The target was a type II toxin-antitoxin system toxin of the RelE/ParE family, from Comamonadaceae, or possibly one domain of it.

Target sequence: MPCHVTWRPHALEQLAELVERIAAHDFAAARRLHDDLWQAPDPLTKDPMVVHKPSPFVEGQREIVVRPAYIVLYELDEVTKTATVTAVYHARQQRP

Starting antibody Fv, numbered sequentially along each chain: VH: DVQLQESGPGLVKPSQSLSLTCSVTGYSITSGYVWSWIRQFPGNKLEWMGYIDYDGDTAFNPSLKSRFSITRDTSKNQFFLKLNSVTTEDTATYYCTRGFKYLGYFSFWGQGTSVTVSS VL: DIQLTQTTSSLSASLGDRVTISCRASQDIDTFTNWYQQKPDGTVKLLIYYDYVRWSGVPSRFTASGSGRDYSLAISNLEQEDIATYFCQQLNNGIWTFGGGTKLEIK

The two are predicted to dock like this:
């Protein structure tokens, strides 16, 4: 069963903060980064067999690695078939 | 949650000064973002007036000809608008907002405060 | 300086209809187009940022599209709560500009 993807307000805010820092000096790079992070969970809506690694830091969550240093965290509710994005961060900044 | 609330007089006489306060809860105005004043005229037109950013730097809509200032009190987590020498054309609803300096959207808005300039 | 033109200032439609609100920029610049909903009581909230992304809690019946100078907000399956005025907005060279607004009424 494909999942429905939702985003917590905090995760949307984190995405915006990462992209804002890039937009200060390269707007085209900011657009590409936003698109990459925003679209990262999309495979969950199409292929129910997509498997992401468990987070080493947040119990019960899985991580998507985007470009070598960006992390999208989500939790999966298999009963409702819902993947909820809970955080977005750069691996070199403080984790959630 | 982040919340913004405008306060100030609802009625001001022509030639006087208009002073408004935005009280912010749930986020420190020194931690990020731009903190803006936006007004809405009768007839619905919205006008961005200016901001004070997290570092305390300001920027203003050049069309407004420096009739106003934006300041802050970081200990109270508030920022202020003072508009001098008001006329009836300054009658508007005034909103305070939090927004992104480069991405350019305003994610949080106060409820707005109506100000009438009249004798 | 950029002007944003919403040529339709008022729009009347029926429950369940689909409407489209247009916004045209005076110049094609590299910026994001954002959309706001203002309820009759004056409260304003962000609907769409980054041209097409719905803000948190915004129903999927709200969609936005456009490129260059021409942008639109579409609202499908109109509900009573959609009675509001809708504004587009862009940022260019440190100046925020709003469209004139489109008031939606449901008959």
């Amino acid at each position: 069963m494909p999942c429905h993807v939702t985003w917590r307000p905090h995760a949307l805010e984190q995405l915006a903060e990462l992209v804002e820092r890039i937009a200060a000096h390269d707007f085209a790079a900011a657009r590409r980064l936003h698109d990459d992070l925003w679209q990262a969970p999309d495979p969950l809506t199409k292929d129910p067999m997509v498997v992401h690694k468990p987070s080493p830091f947040v119990e019960g969550q899985r991580e998507i690695v985007v470009r070598p240093a960006y992390i999208v965290l989500y939790e999966l509710d298999e009963v409702t078939k819902t993947a909820t994005v809970t955080a977005v961060y750069h691996a070199r900044q403080q984790r959630p | 949650d982040v919340q913004l609330q405008e306060s100030g007089p609802g009625l001001v006489k022509p030639s006087q000064s208009l002073s408004l306060t935005c009280s912010v809860t749930g986020y420190s105005i020194t931690s990020g973002y731009v903190w803006s004043w936006i007004r809405q005229f009768p007839g619905n037109k919205l006008e961005w007036m200016g901001y004070i950013d997290y570092d305390g730097d300001t920027a203003f809509n050049p069309s407004l000809k420096s009739r106003f200032s934006i300041t802050r009190d970081t200990s109270k987590n508030q920022f202020f608008l003072k508009l001098n020498s008001v006329t009836t054309e300054d009658t508007a609803t005034y909103y305070c907002t939090r927004g992104f300096k480069y991405l350019g959207y305003f994610s949080f808005w106060g409820q707005g405060t109506s100000v009438t300039v009249s004798s | 300086d950029i002007q944003l033109t919403q040529t339709t200032s008022s729009l009347s439609a029926s429950l369940g209809d689909r409407v489209t609100i247009s916004c045209r920029a005076s110049q094609d610049i590299d910026t994001f187009t954002n959309w706001y909903q203002q309820k009759p009581d004056g409260t304003v909230k962000l609907l769409i940022y980054y041209d097409y992304v719905r803000w948190s809690g915004v129903p999927s019946r709200f969609t936005a599209s456009g490129s260059g100078r021409d942008y639109s907000l579409a609202i499908s399956n109109l509900e009573q709560e959609d009675i509001a005025t809708y504004f587009c907005q862009q940022l260019n060279n440190g100046i925020w500009t709003f469209g004139g607004g489109t008031k939606l009424e449901i008959k």

All structures and changes in binding were predicted computationally, and none was confirmed by measurement.

## Mutant 1

Glycine went in place of heavy-chain Lys101, whose backbone hydrogen-bonded to the target's Glu20. Tryptophan replaced heavy-chain Tyr105 and glutamate replaced light-chain Tyr49, which had grazed the target at Ala16 and at Leu12 and His34, respectively. With these changes, predicted binding came out far weaker than for the starting design. No reliable pose emerged. Glycine may have loosened CDR-H3, though any of the three could have been responsible.

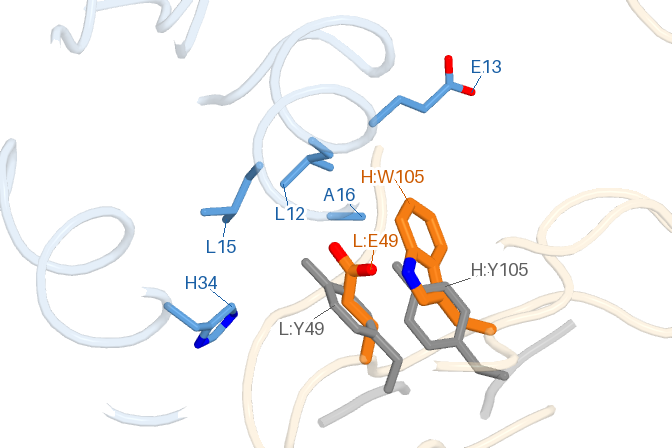
Tryptophan at heavy-chain 105 and glutamate at light-chain 49 near the target's Leu12, Ala16 and His34, with old side chains gray, new ones orange and target residues blue. Only one of the repeated predictions is pictured each time, with dashes for its possible hydrogen bonds; only those that persist from model to model count as bonds in the text.

## Mutant 2

Tyrosine went in place of heavy-chain Ser107, which had no steady contact, and phenylalanine in place of light-chain Val53, which rested on the target's Trp38. The complex was predicted to be about as stable as before. The phenylalanine reached both His34 and Trp38, while the tyrosine brushed the target's Pro9 and Glu13. Light-chain Tyr52 lost its hydrogen bond to the target's Asp35, perhaps offsetting the added packing.

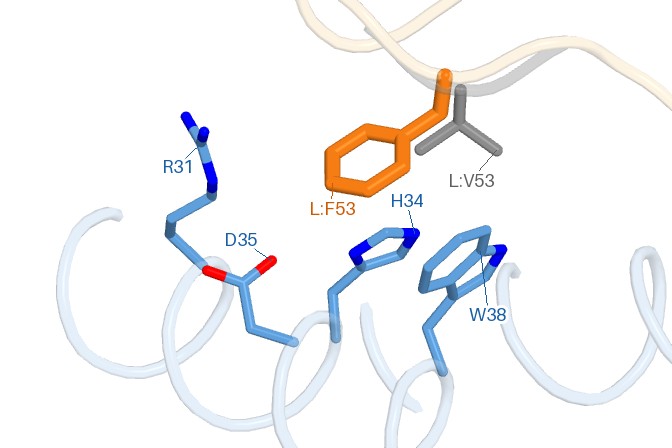
Phenylalanine at light-chain 53 with the target's His34, Asp35 and Trp38.

## Mutant 3

Lysine went in place of heavy-chain Tyr102, which lay against the target's Glu20, Ala23 and Ala24 and bonded to Glu20 through its backbone. Leucine replaced light-chain Val53, beside the target's Trp38. The pair seemed to diminish predicted affinity sharply, and the binder could not be placed with confidence. A flexible, charged lysine was probably a poor cover for two alanines.

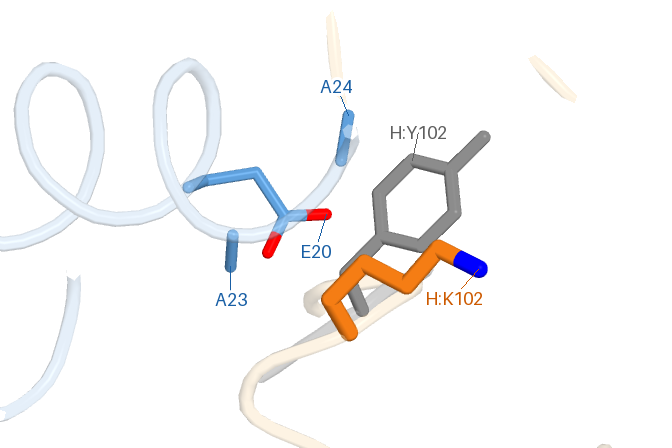
Lysine at heavy-chain 102 with the target's Glu20, Ala23 and Ala24.

## Mutant 4

The light chain received arginine in place of Phe32, phenylalanine in place of Val53 and proline in place of Arg54. Phe32 had touched the target's Phe27 and Arg31, Val53 its Trp38, and Arg54 nothing consistently. This mutant looked like an improvement in the predictions and became the working design.

Light-chain Arg32 kept the Phe27 contact, Phe53 spanned the target's His34 and Trp38, and Pro54 also met Trp38. Light-chain Tyr49 gained a hydrogen bond to His34, while light-chain Asp30 and Thr31 lost a salt bridge and a backbone hydrogen bond to the target's Arg31. Fuller coverage of the exposed tryptophan plausibly helped, although phenylalanine had brought no net gain in mutant 2.

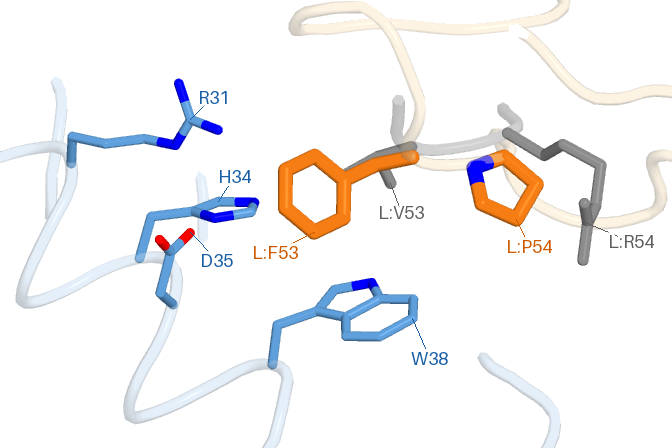
Phenylalanine and proline at light-chain 53 and 54 with the target's His34 and Trp38.

## Mutant 5

Asparagine went in place of heavy-chain Phe100, which covered the target's Ala16, Glu17 and Glu20, and threonine in place of light-chain Pro54, against the target's Trp38. Modelled binding came out far weaker than for the working design, with no dependable pose. Both changes traded a nonpolar ring for a small polar group, presumably sacrificing packing.

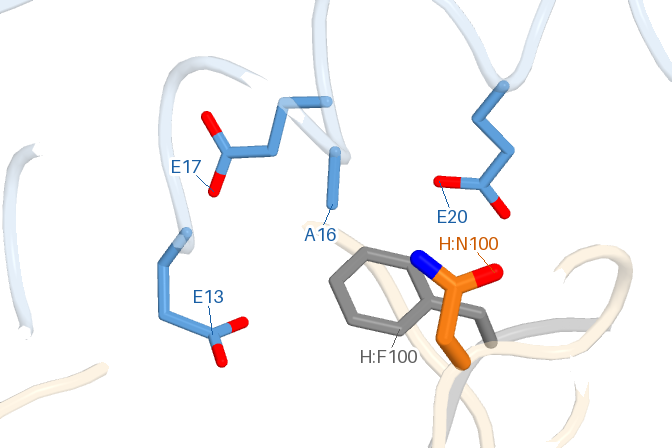
Asparagine at heavy-chain 100 with the target's Ala16, Glu17 and Glu20.

## Mutant 6

Leucine went in place of heavy-chain Tyr33, a hydrogen-bond partner of the target's Glu17. In the light chain, isoleucine replaced Arg32, on the target's Phe27, and leucine replaced Phe53, on its His34 and Trp38. The complex was predicted to be much less stable. The isoleucine still met Phe27, but the heavy-chain leucine hardly reached Glu17 and the light-chain leucine kept only Trp38. Losing both aromatic rings may have thinned the interface.

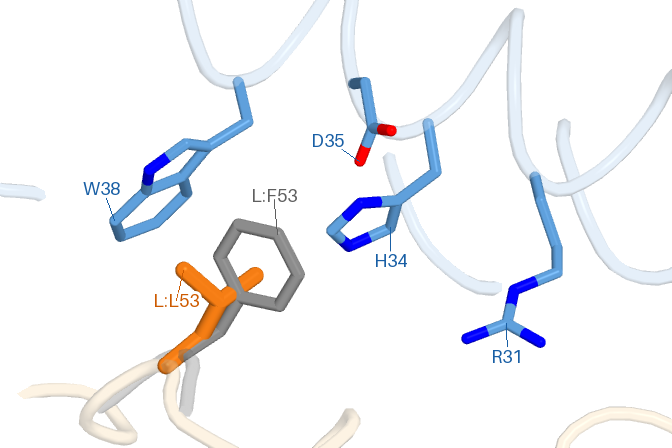
Leucine at light-chain 53 with the target's His34 and Trp38.

## Mutant 7

Lysine went in place of heavy-chain Arg98, salt-bridged to the target's Glu13, and phenylalanine in place of light-chain Trp55, which lay on the target's Leu12 and Glu13. These changes seemed to diminish predicted affinity. Lysine preserved the bridge, whereas phenylalanine only skimmed Leu12, so the smaller ring was the likelier cause.

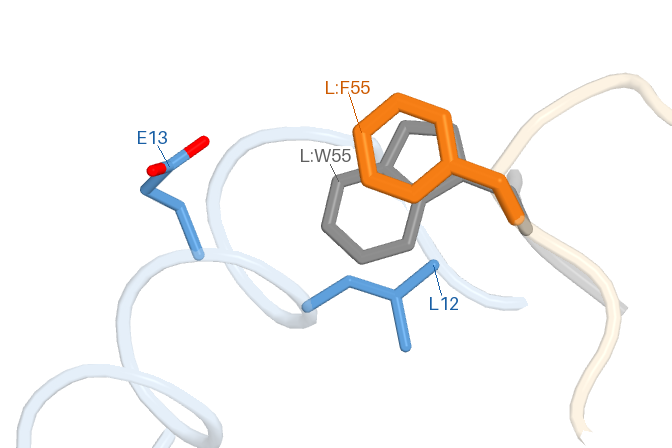
Phenylalanine at light-chain 55 with the target's Leu12 and Glu13.

## Mutant 8

Asparagine went in place of heavy-chain Tyr33, bonded to the target's Glu17, and glutamine in place of light-chain Arg32, on the target's Phe27. Computationally, this mutant looked like a wash. Glutamine maintained the Phe27 contact. Asparagine scarcely touched Glu17, but heavy-chain Tyr27 and Arg98 picked up that carboxylate with a hydrogen bond and a salt bridge, apparently compensating.

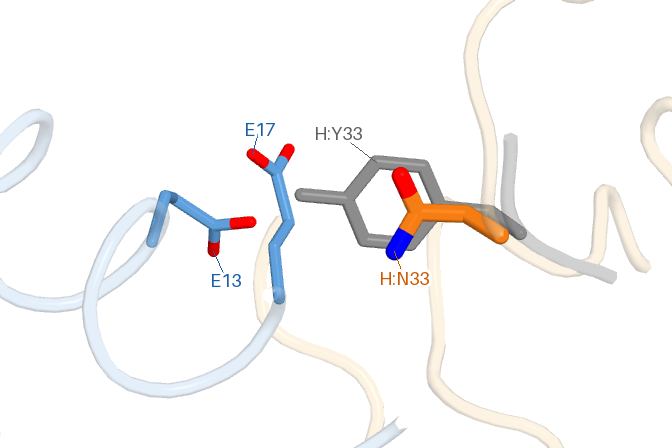
Asparagine at heavy-chain 33 with the target's Glu13 and Glu17.

## Mutant 9

The light chain received methionine in place of Tyr50, lysine in place of Phe53 and arginine in place of Trp55. Tyr50 had covered the target's Phe27, Arg31 and His34, Phe53 its His34 and Trp38, and Trp55 its Leu12 and Glu13. Predicted binding came out far weaker. The pose shifted, putting methionine on the target's Leu12 and Ala16 and lysine on Glu13, with no lasting partner for arginine. These CDR-L2 aromatics had probably helped set the binder's orientation.

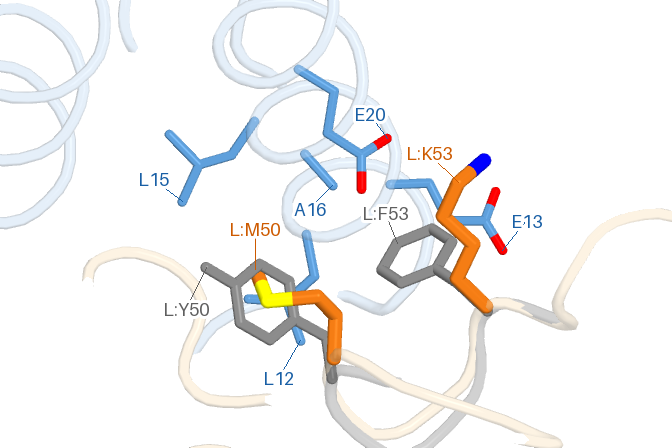
Methionine and lysine at light-chain 50 and 53 near the target's Leu12, Glu13 and Ala16, with the earlier binder superimposed.

## Mutant 10

The heavy chain received histidine in place of Tyr33, bonded to the target's Glu17, and glutamate in place of Phe100, which covered its Ala16, Glu17 and Glu20. The modelled complex was much less stable. Histidine made no steady contact, and the new glutamate sat close to Glu20, where like charges would be expected to repel. Light-chain Arg32 and Tyr50 also left the target's Phe27.

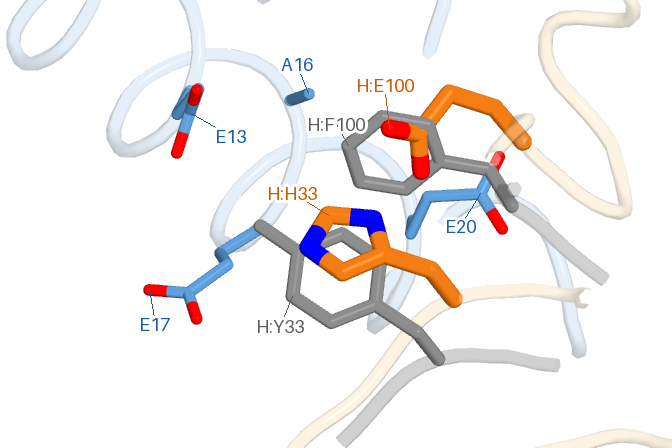
Glutamate at heavy-chain 100 and histidine at heavy-chain 33 with the target's Glu17 and Glu20.

## Mutant 11

Histidine went in place of heavy-chain Tyr105, which grazed the target's Ala16, and leucine in place of light-chain Arg32, on the target's Phe27. The changes seemed to leave predicted affinity intact. Each newcomer kept its predecessor's contact, suggesting that light-chain 32 needed no positive charge to lie against Phe27.

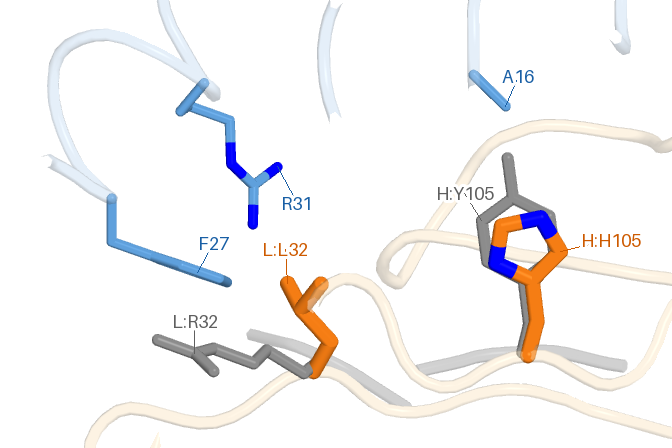
Leucine at light-chain 32 and histidine at heavy-chain 105 with the target's Ala16, Phe27 and Arg31.

## Mutant 12

Glutamine went in place of heavy-chain Leu103, which nestled against the target's Ala16, Val19 and Glu20 and made a backbone hydrogen bond to Glu20. Arginine replaced heavy-chain Tyr105, near Ala16. Valine replaced light-chain Ser56, which bonded to the target's Trp7 backbone and touched its Pro9. In the predictions, this mutant looked like a long step backward.

Arginine gained a salt bridge to Glu20 and a hydrogen bond to the Ala16 backbone. However, glutamine made only glancing contacts, and valine, though touching the target's Pro9 and Leu12, could not bond to Trp7. The new charge pair apparently could not repay those losses.

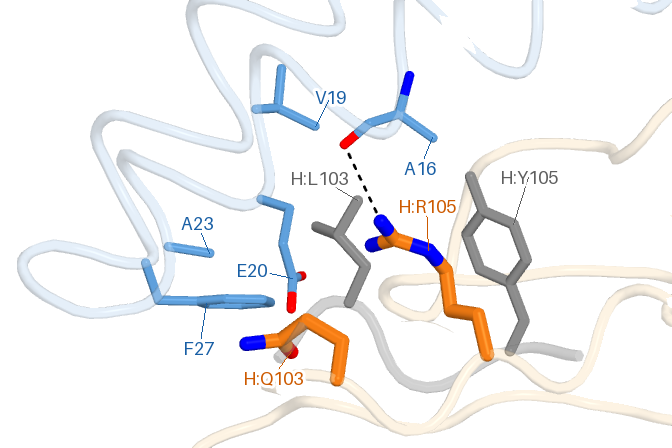
Glutamine and arginine at heavy-chain 103 and 105 with the target's Ala16, Val19 and Glu20.

## Mutant 13

Proline went in place of heavy-chain Leu103, on the target's Ala16, Val19 and Glu20, and asparagine in place of light-chain Ser56, on its Trp7 and Pro9. Computed binding came out far weaker, and no trustworthy pose was found. Proline lacks a backbone NH, so it probably broke the hydrogen bond to Glu20 besides removing the leucine's packing.

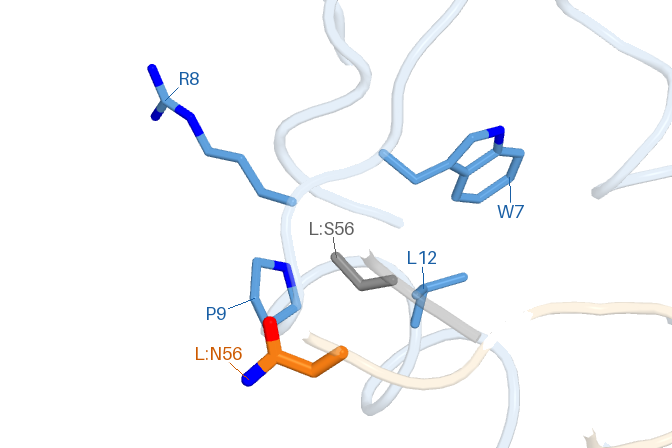
Asparagine at light-chain 56 with the target's Trp7, Arg8 and Pro9.

## Mutant 14

Leucine went in place of heavy-chain Tyr33, bonded to the target's Glu17. In the light chain, histidine replaced Asp30, which had no regular partner, and leucine replaced Pro54, on the target's Trp38. The complex was predicted to be less stable. Histidine found no partner either, and both leucines made only slight contacts. Heavy-chain Tyr27 again bonded to Glu17, as in mutant 8, so looser packing on Trp38 may have mattered more than the missing tyrosine.

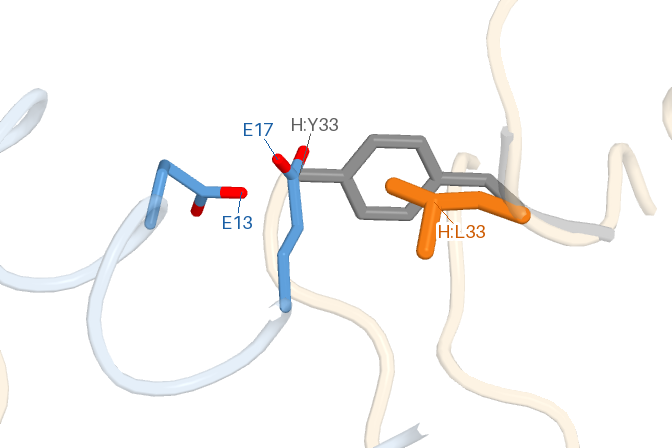
Leucine at heavy-chain 33 with the target's Glu13 and Glu17.

## Mutant 15

The light chain received phenylalanine in place of framework Tyr49, hydrogen-bonded to the target's His34, and tyrosine in place of Phe53, on its His34 and Trp38. This exchange seemed to diminish predicted affinity. Both rings kept their packing, but the bond to His34 vanished and the new tyrosine bonded to the target's Asp35. A hydroxyl may have been worth more at 49 than at 53.

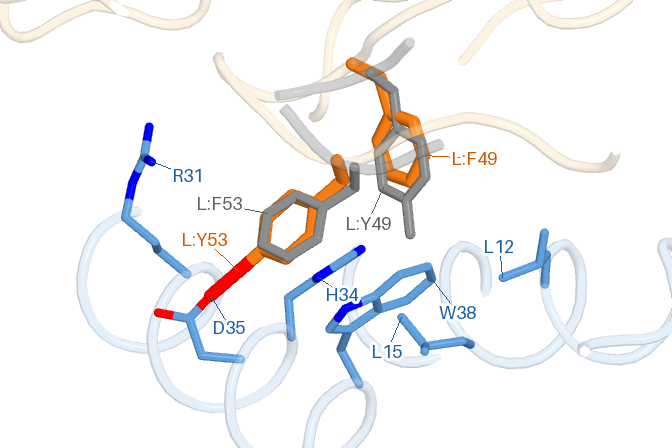
Phenylalanine at light-chain 49 and tyrosine at light-chain 53 with the target's His34, Asp35 and Trp38.

## Mutant 16

Aspartate went in place of heavy-chain Phe100, over the target's Ala16, Glu17 and Glu20, and asparagine in place of light-chain Arg32, on its Phe27. The mutant looked like a major step backward in the modelling, which settled on no pose. Since light-chain 32 had tolerated other residues, suspicion fell on the carboxylate introduced beside the target's glutamates.

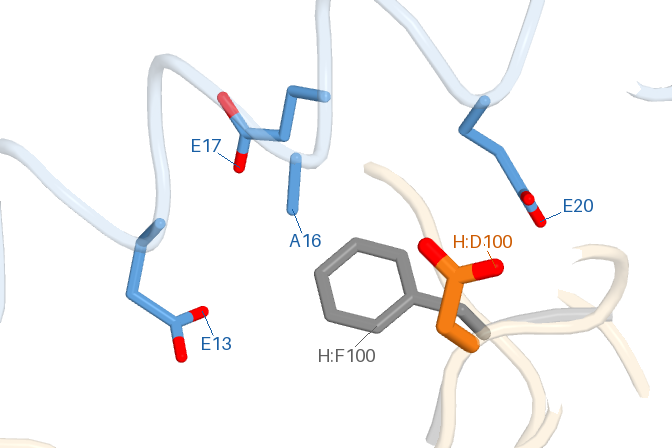
Aspartate at heavy-chain 100, overlaid on the earlier pose, with the target's Ala16, Glu17 and Glu20.

## Mutant 17

The light chain received lysine in place of Tyr50, on the target's Phe27, Arg31 and His34, and tyrosine in place of Trp55, on its Leu12 and Glu13. Predicted binding came out far weaker, and the binder's position was uncertain. Lysine removed a broad ring and would have brought positive charge near Arg31, while the smaller ring at 55 may have added to the loss.

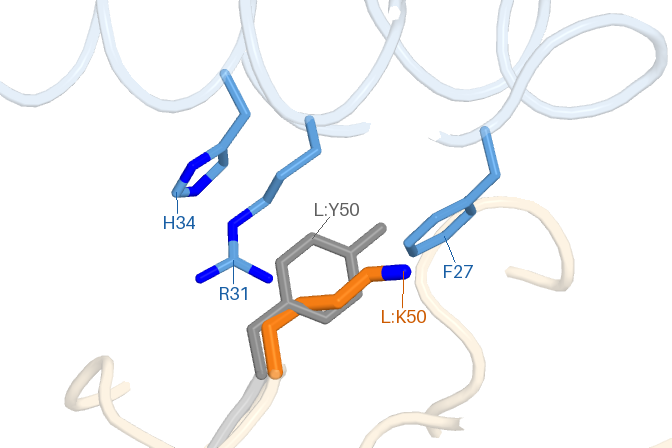
Lysine at light-chain 50, overlaid on the earlier pose, with the target's Phe27, Arg31 and His34.

## Mutant 18

Tyrosine went in place of heavy-chain Ser107, which brushed the target's Glu13, and glutamate in place of light-chain Thr31, hydrogen-bonded to the target's Arg31. The complex was predicted to be more stable, and this mutant became the working design. Both new residues touched those same partners only lightly, so the contacts did not explain the gain. Longer-range attraction between glutamate and Arg31 was one possibility.

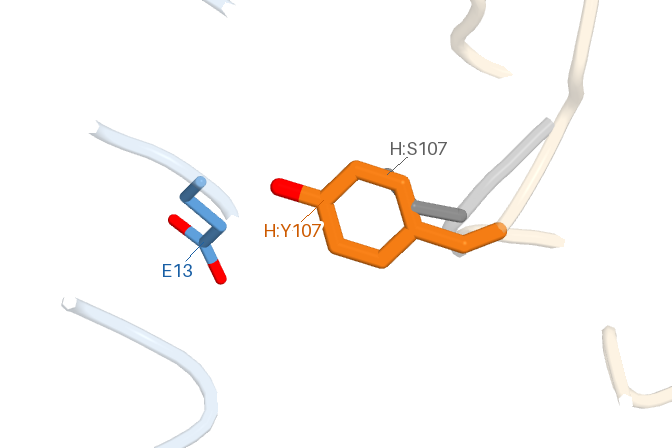
Tyrosine at heavy-chain 107 with the target's Glu13.

## The resulting design and the target's preferences

Mutant 18 was the best overall, carrying heavy-chain Tyr107 and light-chain Glu31, Arg32, Phe53 and Pro54. It was predicted to bind far better than the starting design, with moderate confidence in its interface.

Final sequence: VH: DVQLQESGPGLVKPSQSLSLTCSVTGYSITSGYVWSWIRQFPGNKLEWMGYIDYDGDTAFNPSLKSRFSITRDTSKNQFFLKLNSVTTEDTATYYCTRGFKYLGYFYFWGQGTSVTVSS VL: DIQLTQTTSSLSASLGDRVTISCRASQDIDERTNWYQQKPDGTVKLLIYYDYFPWSGVPSRFTASGSGRDYSLAISNLEQEDIATYFCQQLNNGIWTFGGGTKLEIK

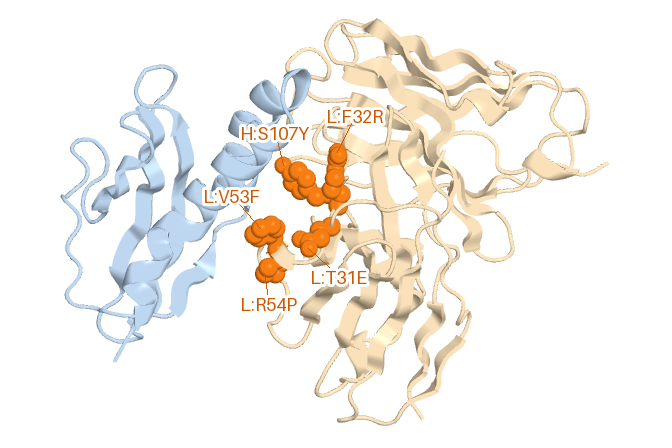
The whole final complex, with the target pale blue, the binder pale orange and side chains differing from the start as orange spheres.

Although most changes were tested only in combination, the predictions favored nonpolar packing along the target's helices, secured by hydrogen bonds. In the heavy chain, they favored aromatics at 100 and 102 and leucine at 103, covering the target's surface from Ala16 to Ala24, with the backbone of 101 to 103 holding Glu20.

In the light chain, they favored tyrosine at 49 for the target's His34, tyrosine at 50 for Phe27 and Arg31, phenylalanine at 53 with proline at 54 near Trp38, tryptophan at 55 for Leu12, and serine at 56 for the Trp7 backbone. Light-chain 32 was more permissive, accepting arginine, glutamine or leucine against Phe27, and heavy-chain Tyr33 appeared replaceable when neighbors took over the target's Glu17.

The predictions disfavored polar and especially acidic residues at heavy-chain 100, glutamine or proline at heavy-chain 103, and flexible or positively charged replacements for the interface's aromatic rings. An added salt bridge did not make up for lost packing.